# Mutating a minibinder against a Mesorhizobium TetR-like protein

The target is a TetR-like C-terminal domain-containing protein from an unclassified Mesorhizobium.

Target sequence: AGKPAIYRWWPSKAALLLEVYQRQKRVEVPDTGRLEEDLVGFLKNLFTHWRETSSGSVFRSLIAEAQSDETAAAALADYSLGRRSHTGQIIERAKARGEIPAGVDSAVVADLIASFAWRHLLTNRLDEDEAAIGKAVNYVMRGIAAPAP

Starting binder: SEAEERLYRRKAEGLLRAAQRLADLGLSPEVFSLAVDRVIEHFAPEDEEDRELTEEEAERLVARVIREARRELAARRQ

Predicted starting complex, target first:
């Protein structure tokens, strides 16, 4: 069977799934002025959101579509770049306030945070405790902190 | 045309609403994915009698696509 005529607005199932995902309640990013604290809070909020709403199932379905559908893969890639940029801005603000060195690659840090989250989503480990999340963020922070004198 | 654009917009809104209802039901990823396929199929025909779904029509559609998705999964696992 051919594609439905209404694909003008959603050219793929993945585009529809992304819209469903994005219309759900946004995950709060804490703004304490301390990057480490904000990243821990963000991951906790994201895991809670994915676990306690349909958003986890929707995003898993989108990722599954992307493994076998080029249009879905492109849609996921575009979405991921936008999230990388958004998370990167959080890290850029930490650089601007002098919390971490100006030379830190914000996009790479954003990728590390996203990778930790996606792995947990895909392996159904959204009940990860705060201490483990804290360790993961701490390892990232130690890697990007200014050298000790 | 303008009339075709208005029809597509109404169909797109109906499709999105049905998909959002499915997302809110806590279905397994497999059931959800197949149910979304059936919603897309429901809105595929170029039917000038298509109207914005009433709440009752939306609930019946959602219930039907879930049943169809579960039936398909059961058949695949045999």
């Amino acid at each position: 069977a051919g594609k439905p005529a209404i694909y003008r607005w959603w050219p793929s199932k993945a585009a529809l799934l992304l819209e469903v995902y994005q219309r759900q309640k946004r995950v709060e990013v804490p703004d304490t002025g301390r990057l480490e604290e904000d990243l821990v809070g963000f991951l906790k909020n994201l895991f809670t959101h994915w676990r306690e709403t349909s958003s986890g199932s929707v995003f898993r379905s989108l990722i599954a579509e992307a493994q076998s559908d080029e249009t879905a893969a492109a849609a996921l890639a575009d979405y991921s770049l936008g999230r990388r940029s958004h998370t990167g801005q959080i890290i850029e603000r930490a650089k601007a306030r002098g919390e971490i060195p100006a030379g830190v690659d914000s996009a790479v840090v954003a990728d590390l945070i996203a990778s930790f989250a996606w792995r947990h989503l895909l392996t159904n480990r959204l009940d990860e405790d705060e201490a483990a999340i804290g360790k993961a963020v701490n390892y990232v922070m130690r890697g990007i902190a200014a050298p000790a004198p | 045309s303008e009339a075709e654009e208005r029809l597509y917009r109404r169909k797109a809104e109906g499709l999105l609403r049905a998909a959002q209802r499915l997302a809110d039901l806590g279905l397994s990823p497999e059931v959800f994915s197949l149910a979304v396929d059936r919603v897309i199929e429901h809105f595929a025909p170029e039917d000038e009698e298509d109207r914005e779904l009433t709440e009752e029509e939306a609930e019946r559609l959602v219930a039907r696509v879930i049943r169809e998705a579960r039936r398909e999964l059961a058949a695949r696992r045999q």

Every structure and outcome here was computed rather than measured, so these are plausible but unverified predictions.

## Variant 1

The binder received p.Asp24Glu, p.Leu27Arg and p.Ala44Val. Asp24 had grazed target Gln24 and Ser54, Leu27 had brushed target Ser57, and Ala44 had rested on target Pro4.

Honestly, this mutant looked like a big step backward in the predictions, and the starting design remained the reference. No reliable binding pose emerged, so nothing showed which mutation was responsible.

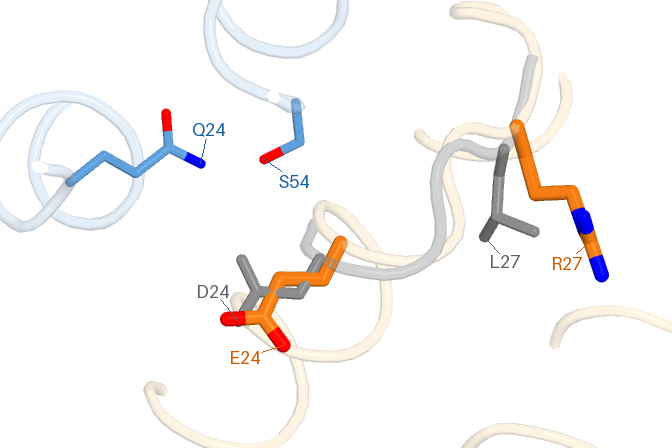
Binder p.Asp24Glu and p.Leu27Arg near target Gln24 and Ser54, with old side chains gray, new ones orange and target residues blue. Here and below, any dashes link polar atoms that lie close in one sampled model; some don't hold up in repeat predictions, and the text doesn't count them.

## Variant 2

Next came p.Glu5Met, p.Ile40Val and p.Glu46Ile. Glu5 had no lasting target contact, Ile40 in helix 3 lay against target Pro4, Lys13 and Leu16, and loop residue Glu46 touched target Ala5.

Going by the model, this set likely disfavored complex formation, and it was dropped. Val40 reached only Lys13, while Met5 and Ile46 held nothing. The binder shifted, pulling its Leu15 and Leu16 off target Trp10. Shortening residue 40 may have loosened the hydrophobic packing.

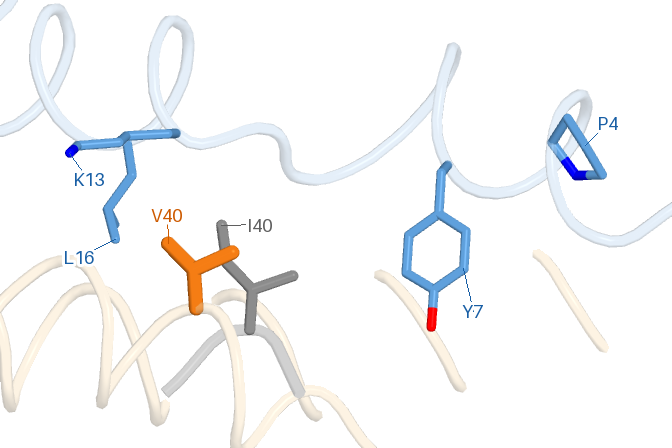
Binder p.Ile40Val with target Pro4, Tyr7, Lys13 and Leu16.

## Variant 3

This one paired p.Arg9Val with p.Ala23Leu. Arg9, in a loop, had only skimmed target Trp9. Ala23, in helix 2, made a backbone hydrogen bond to target Ser54.

The way I saw it, the pair was a predicted gain for binding, and it became the reference. Leu23 kept a backbone bond to Ser54 and nestled among target Val20, Gln24, Ser54, Ser55 and Val58, while Val9 made no stable contact. Leucine plausibly filled space that alanine left empty, though the mutations were not tested separately.

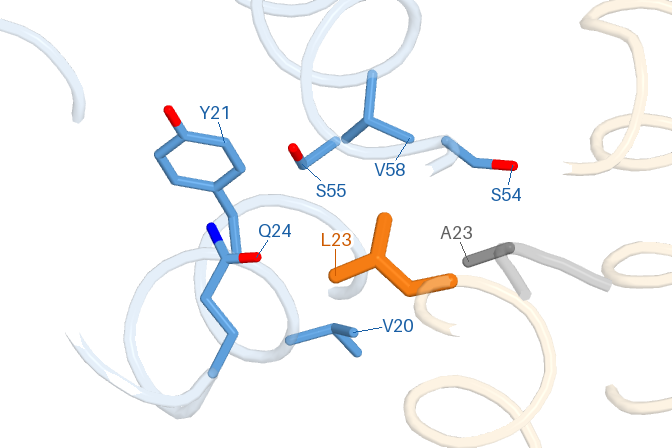
Binder p.Ala23Leu with target Val20, Tyr21, Gln24, Ser54, Ser55 and Val58.

## Variant 4

The mutations were p.Gln20Met and p.Leu27Glu. Gln20 had leaned on target Val20 and Gln24, and Leu27 now had a backbone hydrogen bond to target Ser54.

Think of this as a major downgrade to predicted binding; neither mutation was kept. Met20 touched only Val20, and Glu27 lost the Ser54 bond. Both charged replacements of Leu27 had now appeared in poor variants, hinting that this loop preferred a nonpolar residue.

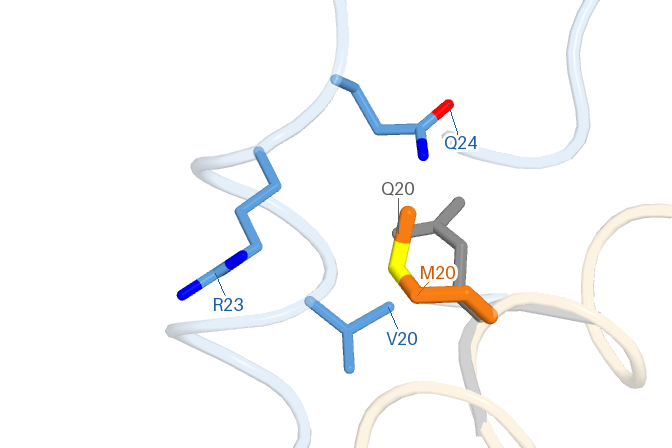
Binder p.Gln20Met with target Val20, Arg23 and Gln24, the old binder superimposed on the new pose.

## Variant 5

Helix 3 took p.Val36Gln and p.Ile40Val. Val36 had sat against target Lys13 and Leu17, and Ile40 against target Ile6 and Leu16.

Compared with the reference, this variant badly underperformed in the model and was discarded. It had no trustworthy pose. These positions lay one helical turn apart, so making one polar and the other smaller probably weakened a shared hydrophobic strip.

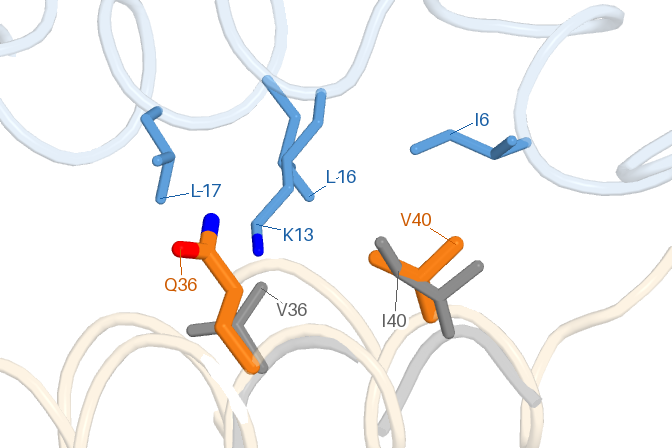
Binder p.Val36Gln and p.Ile40Val with target Ile6, Lys13, Leu16 and Leu17, the variant superimposed on the earlier pose.

## Variant 6

Helix 2 took p.Ala19Leu and p.Leu23Glu. Ala19 had touched target Val20, and Leu23 occupied the site between target Val20, Ser54 and Val58.

The variant was predicted to bind much worse, so the reference stayed. The model could not place it with confidence. Burying a carboxylate beside valines would be costly, and the larger residue 19 may have added crowding.

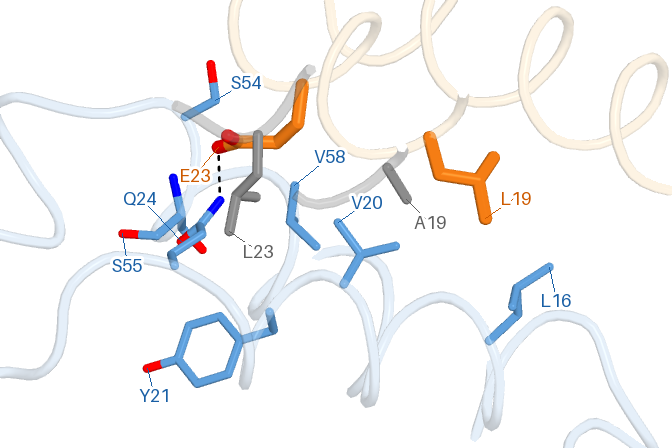
Binder p.Leu23Glu and p.Ala19Leu with target Leu16, Val20, Tyr21, Gln24, Ser54, Ser55 and Val58.

## Variant 7

Here the mutations were p.Leu16Phe and p.Phe43Ile. Binder Leu16 had contacted target Trp10, Glu19 and Arg23, while Phe43 only grazed target Ala5 and Arg8.

Frankly, the computed result looked like a long step backward, and it was set aside. Phe16 kept those neighbors and added target Val20, but binder Ala19 lost Val20 and binder Leu23 lost target Gln24. Ile43 touched nothing consistently. The ring may have disturbed nearby packing, although the contacts hardly explained so large a drop.

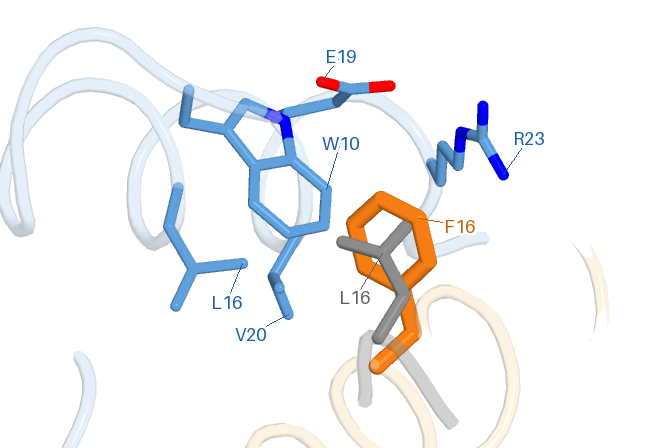
Binder p.Leu16Phe with target Trp10, Leu16, Glu19, Val20 and Arg23.

## Variant 8

This variant combined p.Ala12Trp, p.Leu15Trp and p.Glu46Leu. Ala12 had rested on target Trp9, and Leu15 on target Trp9, Trp10 and Leu16. Glu46 formed a salt bridge with target Arg8.

By the prediction, the trio strongly disfavored complex formation, and it was not kept. Trp12 reached target Trp10 and Leu16, but Trp15 and Leu46 lost their contacts and the binder moved. The indole rings were probably too bulky for this surface, and leucine could not replace the acid's charge pairing.

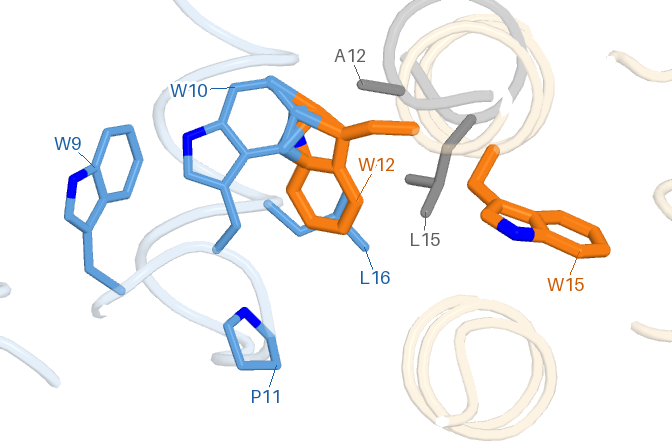
Binder p.Ala12Trp and p.Leu15Trp with target Trp9, Trp10, Pro11 and Leu16.

## Variant 9

The reversion p.Leu23Ala came with p.Phe43Arg. Leu23 had filled the site by target Val20 and Val58, and Phe43 lay lightly against target Ala5 and Arg8.

To my eye, this was a heavy loss for modelled binding, leaving the reference in place. Ala23 retained only a backbone bond to target Ser54, Arg43 found no steady partner, and the pose shifted. Emptying the leucine's site likely hurt, and a positive charge near target Arg8 may have compounded it.

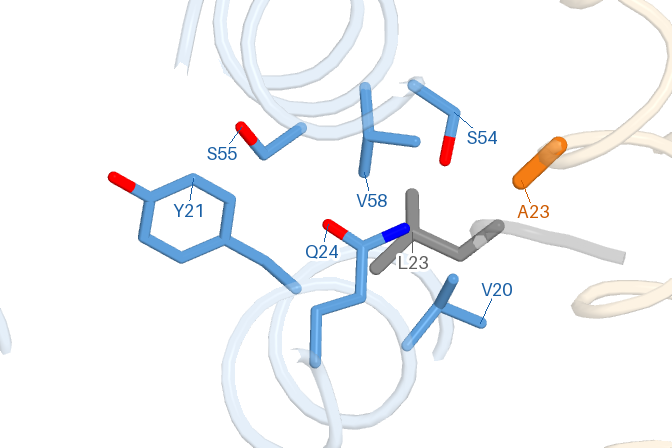
Binder p.Leu23Ala with target Val20, Tyr21, Gln24, Ser54, Ser55 and Val58.

## Variant 10

This time p.Leu23Ala was joined by p.Gln20Met and p.Pro45Asp. Gln20 and Leu23 had both touched target Val20 and Gln24, whereas loop residue Pro45 had no regular contact.

Call it a downgrade to expected binding; it was dropped. Met20 touched target Val20 and Arg23, Asp45 stayed unengaged, and Ala23 again kept just its backbone bond. The repeated loss of packing supported a role for the leucine side chain.

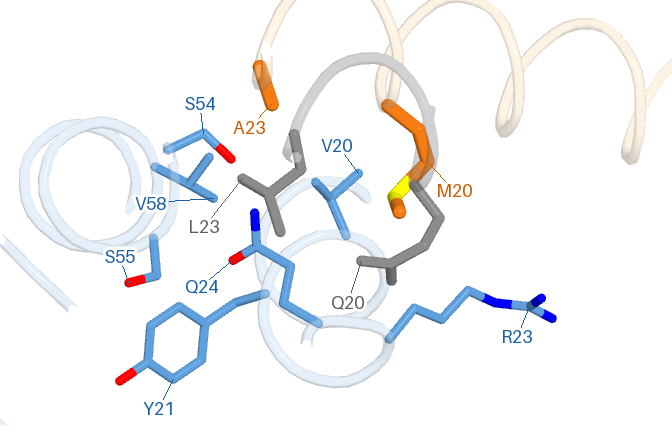
Binder p.Leu23Ala and p.Gln20Met with target Val20, Tyr21, Arg23, Gln24, Ser54, Ser55 and Val58.

## Variant 11

The binder received p.Val36Glu and p.Ala44Val. Val36 had lain against target Lys13 and Leu17, and Ala44 just reached target Ala5.

Its predicted standing was far below the reference, which was retained. No dependable pose was found. Glutamate might seem a natural partner for Lys13, but valine had probably been using the lysine's hydrocarbon stem, alongside Leu17. Val44 was also suspect, having appeared in variant 1.

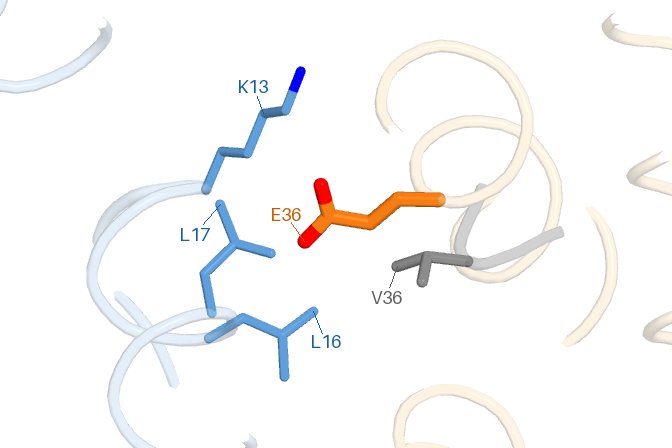
Binder p.Val36Glu with target Lys13, Leu16 and Leu17.

## Variant 12

The set was p.Tyr8Arg, p.Ala12Val and p.Leu23Phe. Tyr8 had lain on target Arg8 and Trp9, with a backbone hydrogen bond to Trp9. Ala12 also touched Trp9, and Leu23 sat by target Val20 and Val58.

This variant probably bound worse, according to the model, and was not carried forward. Phe23 kept leucine's contacts and added target Tyr21, and Val12 added target Trp10. Binder Arg8 still touched Trp9 but lost the hydrogen bond and the contact with target Arg8. Those losses may have outweighed the extra packing.

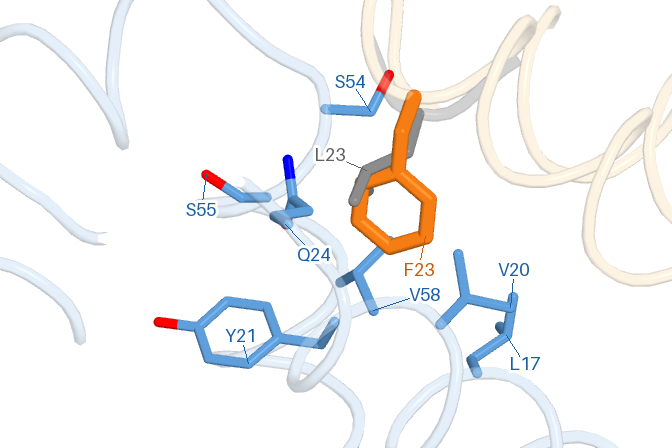
Binder p.Leu23Phe with target Leu17, Val20, Tyr21, Gln24, Ser54, Ser55 and Val58.

## Variant 13

Next were p.Glu13Gln, p.Ser33Glu and p.Val36Ile. Glu13 had a salt bridge with target Arg23, Ser33 hydrogen-bonded to target Lys13, and Val36 touched Lys13 and target Leu17.

Honestly, the mutant looked like a wash in the predictions, so the reference did not change. Gln13 lost its bridge, Glu33 formed one with Lys13, and Ile36 kept Leu17. The changes may have offset each other. Isoleucine, branched and nonpolar like valine, seemed acceptable at 36.

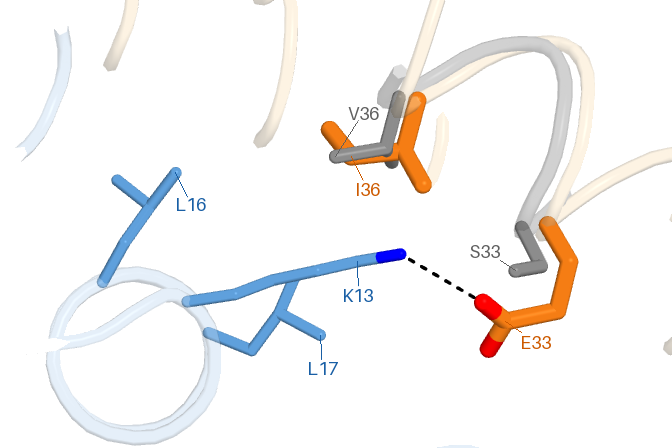
Binder p.Val36Ile and p.Ser33Glu with target Lys13, Leu16 and Leu17.

## Variant 14

This variant carried p.Val36Ala and p.Glu46Asp. Val36 had covered target Lys13 and Leu17, while Glu46 paired with target Arg8.

The pair was predicted to disfavor complex formation sharply and was discarded. The binder had no credible placement. Alanine was presumably too small to reach Leu17, which would suggest that position 36 needed size as well as hydrophobicity. The shorter acid remained another possible cause.

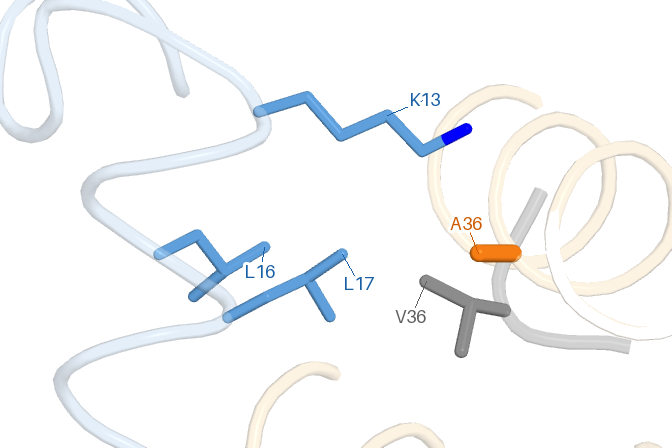
Binder p.Val36Ala with target Lys13, Leu16 and Leu17.

## Variant 15

Here p.Glu46Asp came with p.Glu13Arg and p.Asp24Gln. Glu46 and Glu13 had formed salt bridges with target Arg8 and Arg23, respectively, and Asp24 had only brushed target Thr53.

As I read it, this was a gain for predicted binding, and it became the new reference. Binder Gln24 hydrogen-bonded to target Gln24, Asp46 preserved the Arg8 bridge, and Arg13 had no stable contact. The longer, neutral amide at 24 plausibly helped, though it was not isolated. Since Asp46 was tolerated here, Ala36 became the likelier problem in variant 14.

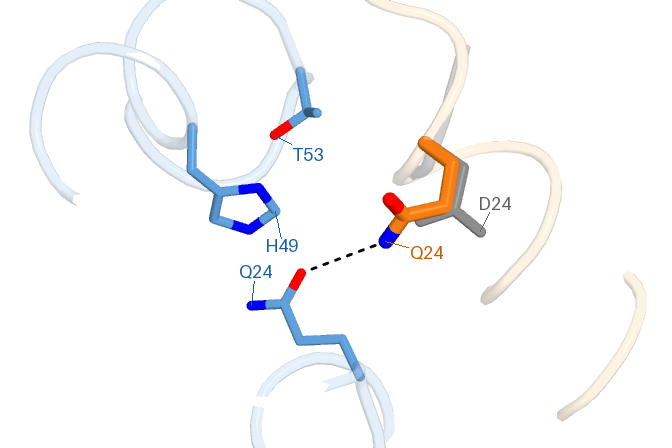
Binder p.Asp24Gln with target Gln24, His49 and Thr53.

## Variant 16

The mutations were p.Lys11His, p.Phe32Met and p.Phe43Trp. Lys11 had touched target Trp9, close to the like charge of target Arg8. Phe32 lay on target Leu17, Ser54 and Val58. Phe43 now contacted Trp9 and made a backbone hydrogen bond to Arg8.

Think of this set as a steep downgrade to modelled binding; it was dropped. His11 touched target Ala5 instead, Met32 lost Leu17, Trp43 disengaged, and binder Asp46 lost its salt bridge. Any relief of charge repulsion was apparently outweighed by giving up the phenylalanines' fit.

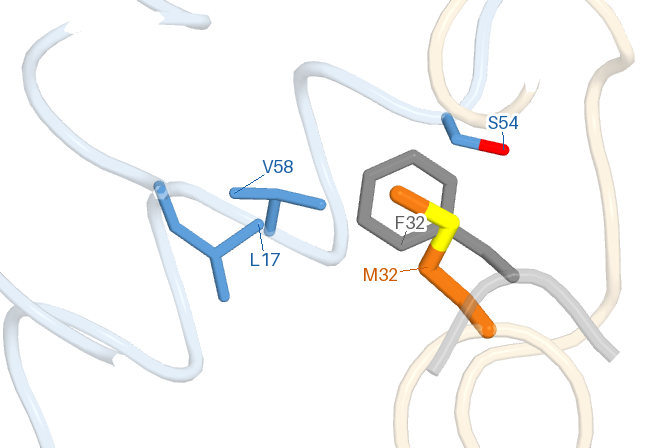
Binder p.Phe32Met with target Leu17, Ser54 and Val58.

## Variant 17

This variant paired p.Tyr8Trp with p.Leu15Phe. Tyr8 now only skimmed target Trp9, while Leu15 sat against target Trp9, Trp10 and Leu16.

Set against the reference, it fell far short in the predictions and was not kept. Trp8 contacted target Ala5 and Trp9. Phe15 touched target Ile6 and Leu16 but left both tryptophans. As in variant 8, an aromatic ring at 15 seemed to fit less well than leucine.

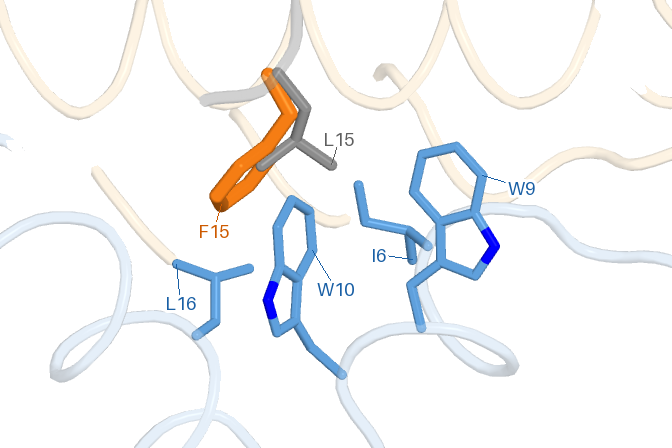
Binder p.Leu15Phe with target Ile6, Trp9, Trp10 and Leu16.

## The best design and what this target wants

Variant 15 was the best overall, carrying p.Arg9Val, p.Glu13Arg, p.Ala23Leu, p.Asp24Gln and p.Glu46Asp. It was predicted to bind far better than the start, with a confidently modelled interface.

Final binder: SEAEERLYVRKARGLLRAAQRLLQLGLSPEVFSLAVDRVIEHFAPDDEEDRELTEEEAERLVARVIREARRELAARRQ

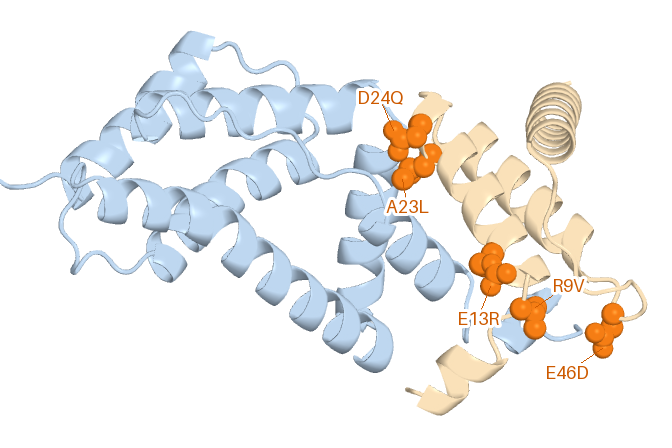
The whole final complex, with the target pale blue, the binder pale orange and side chains that differ from the start as orange spheres.

The predictions favored a closely fitted hydrophobic face across binder helices 2 and 3. On helix 2, that meant leucine at 23 beside target Val20 and Val58, leucines at 15 and 16 against target Trp10, and a small residue at 12. On helix 3, they favored valine or isoleucine at 36 against target Leu17, isoleucine at 40 against target Ile6 and Leu16, and phenylalanines at 32 and 43.

Around that core, they favored polar partners: binder Ser33 and Asp37 for target Lys13, an acid at 46 for target Arg8, and glutamine at 24 for target Gln24.

The changes to avoid, going by the predictions, were charge at binder positions 23, 27 or 36, smaller side chains at 23, 36 or 40, aromatic rings at 15 or 16, and valine at 44. Every variant combined mutations, so these preferences remain inferences, best supported at 23 and 36.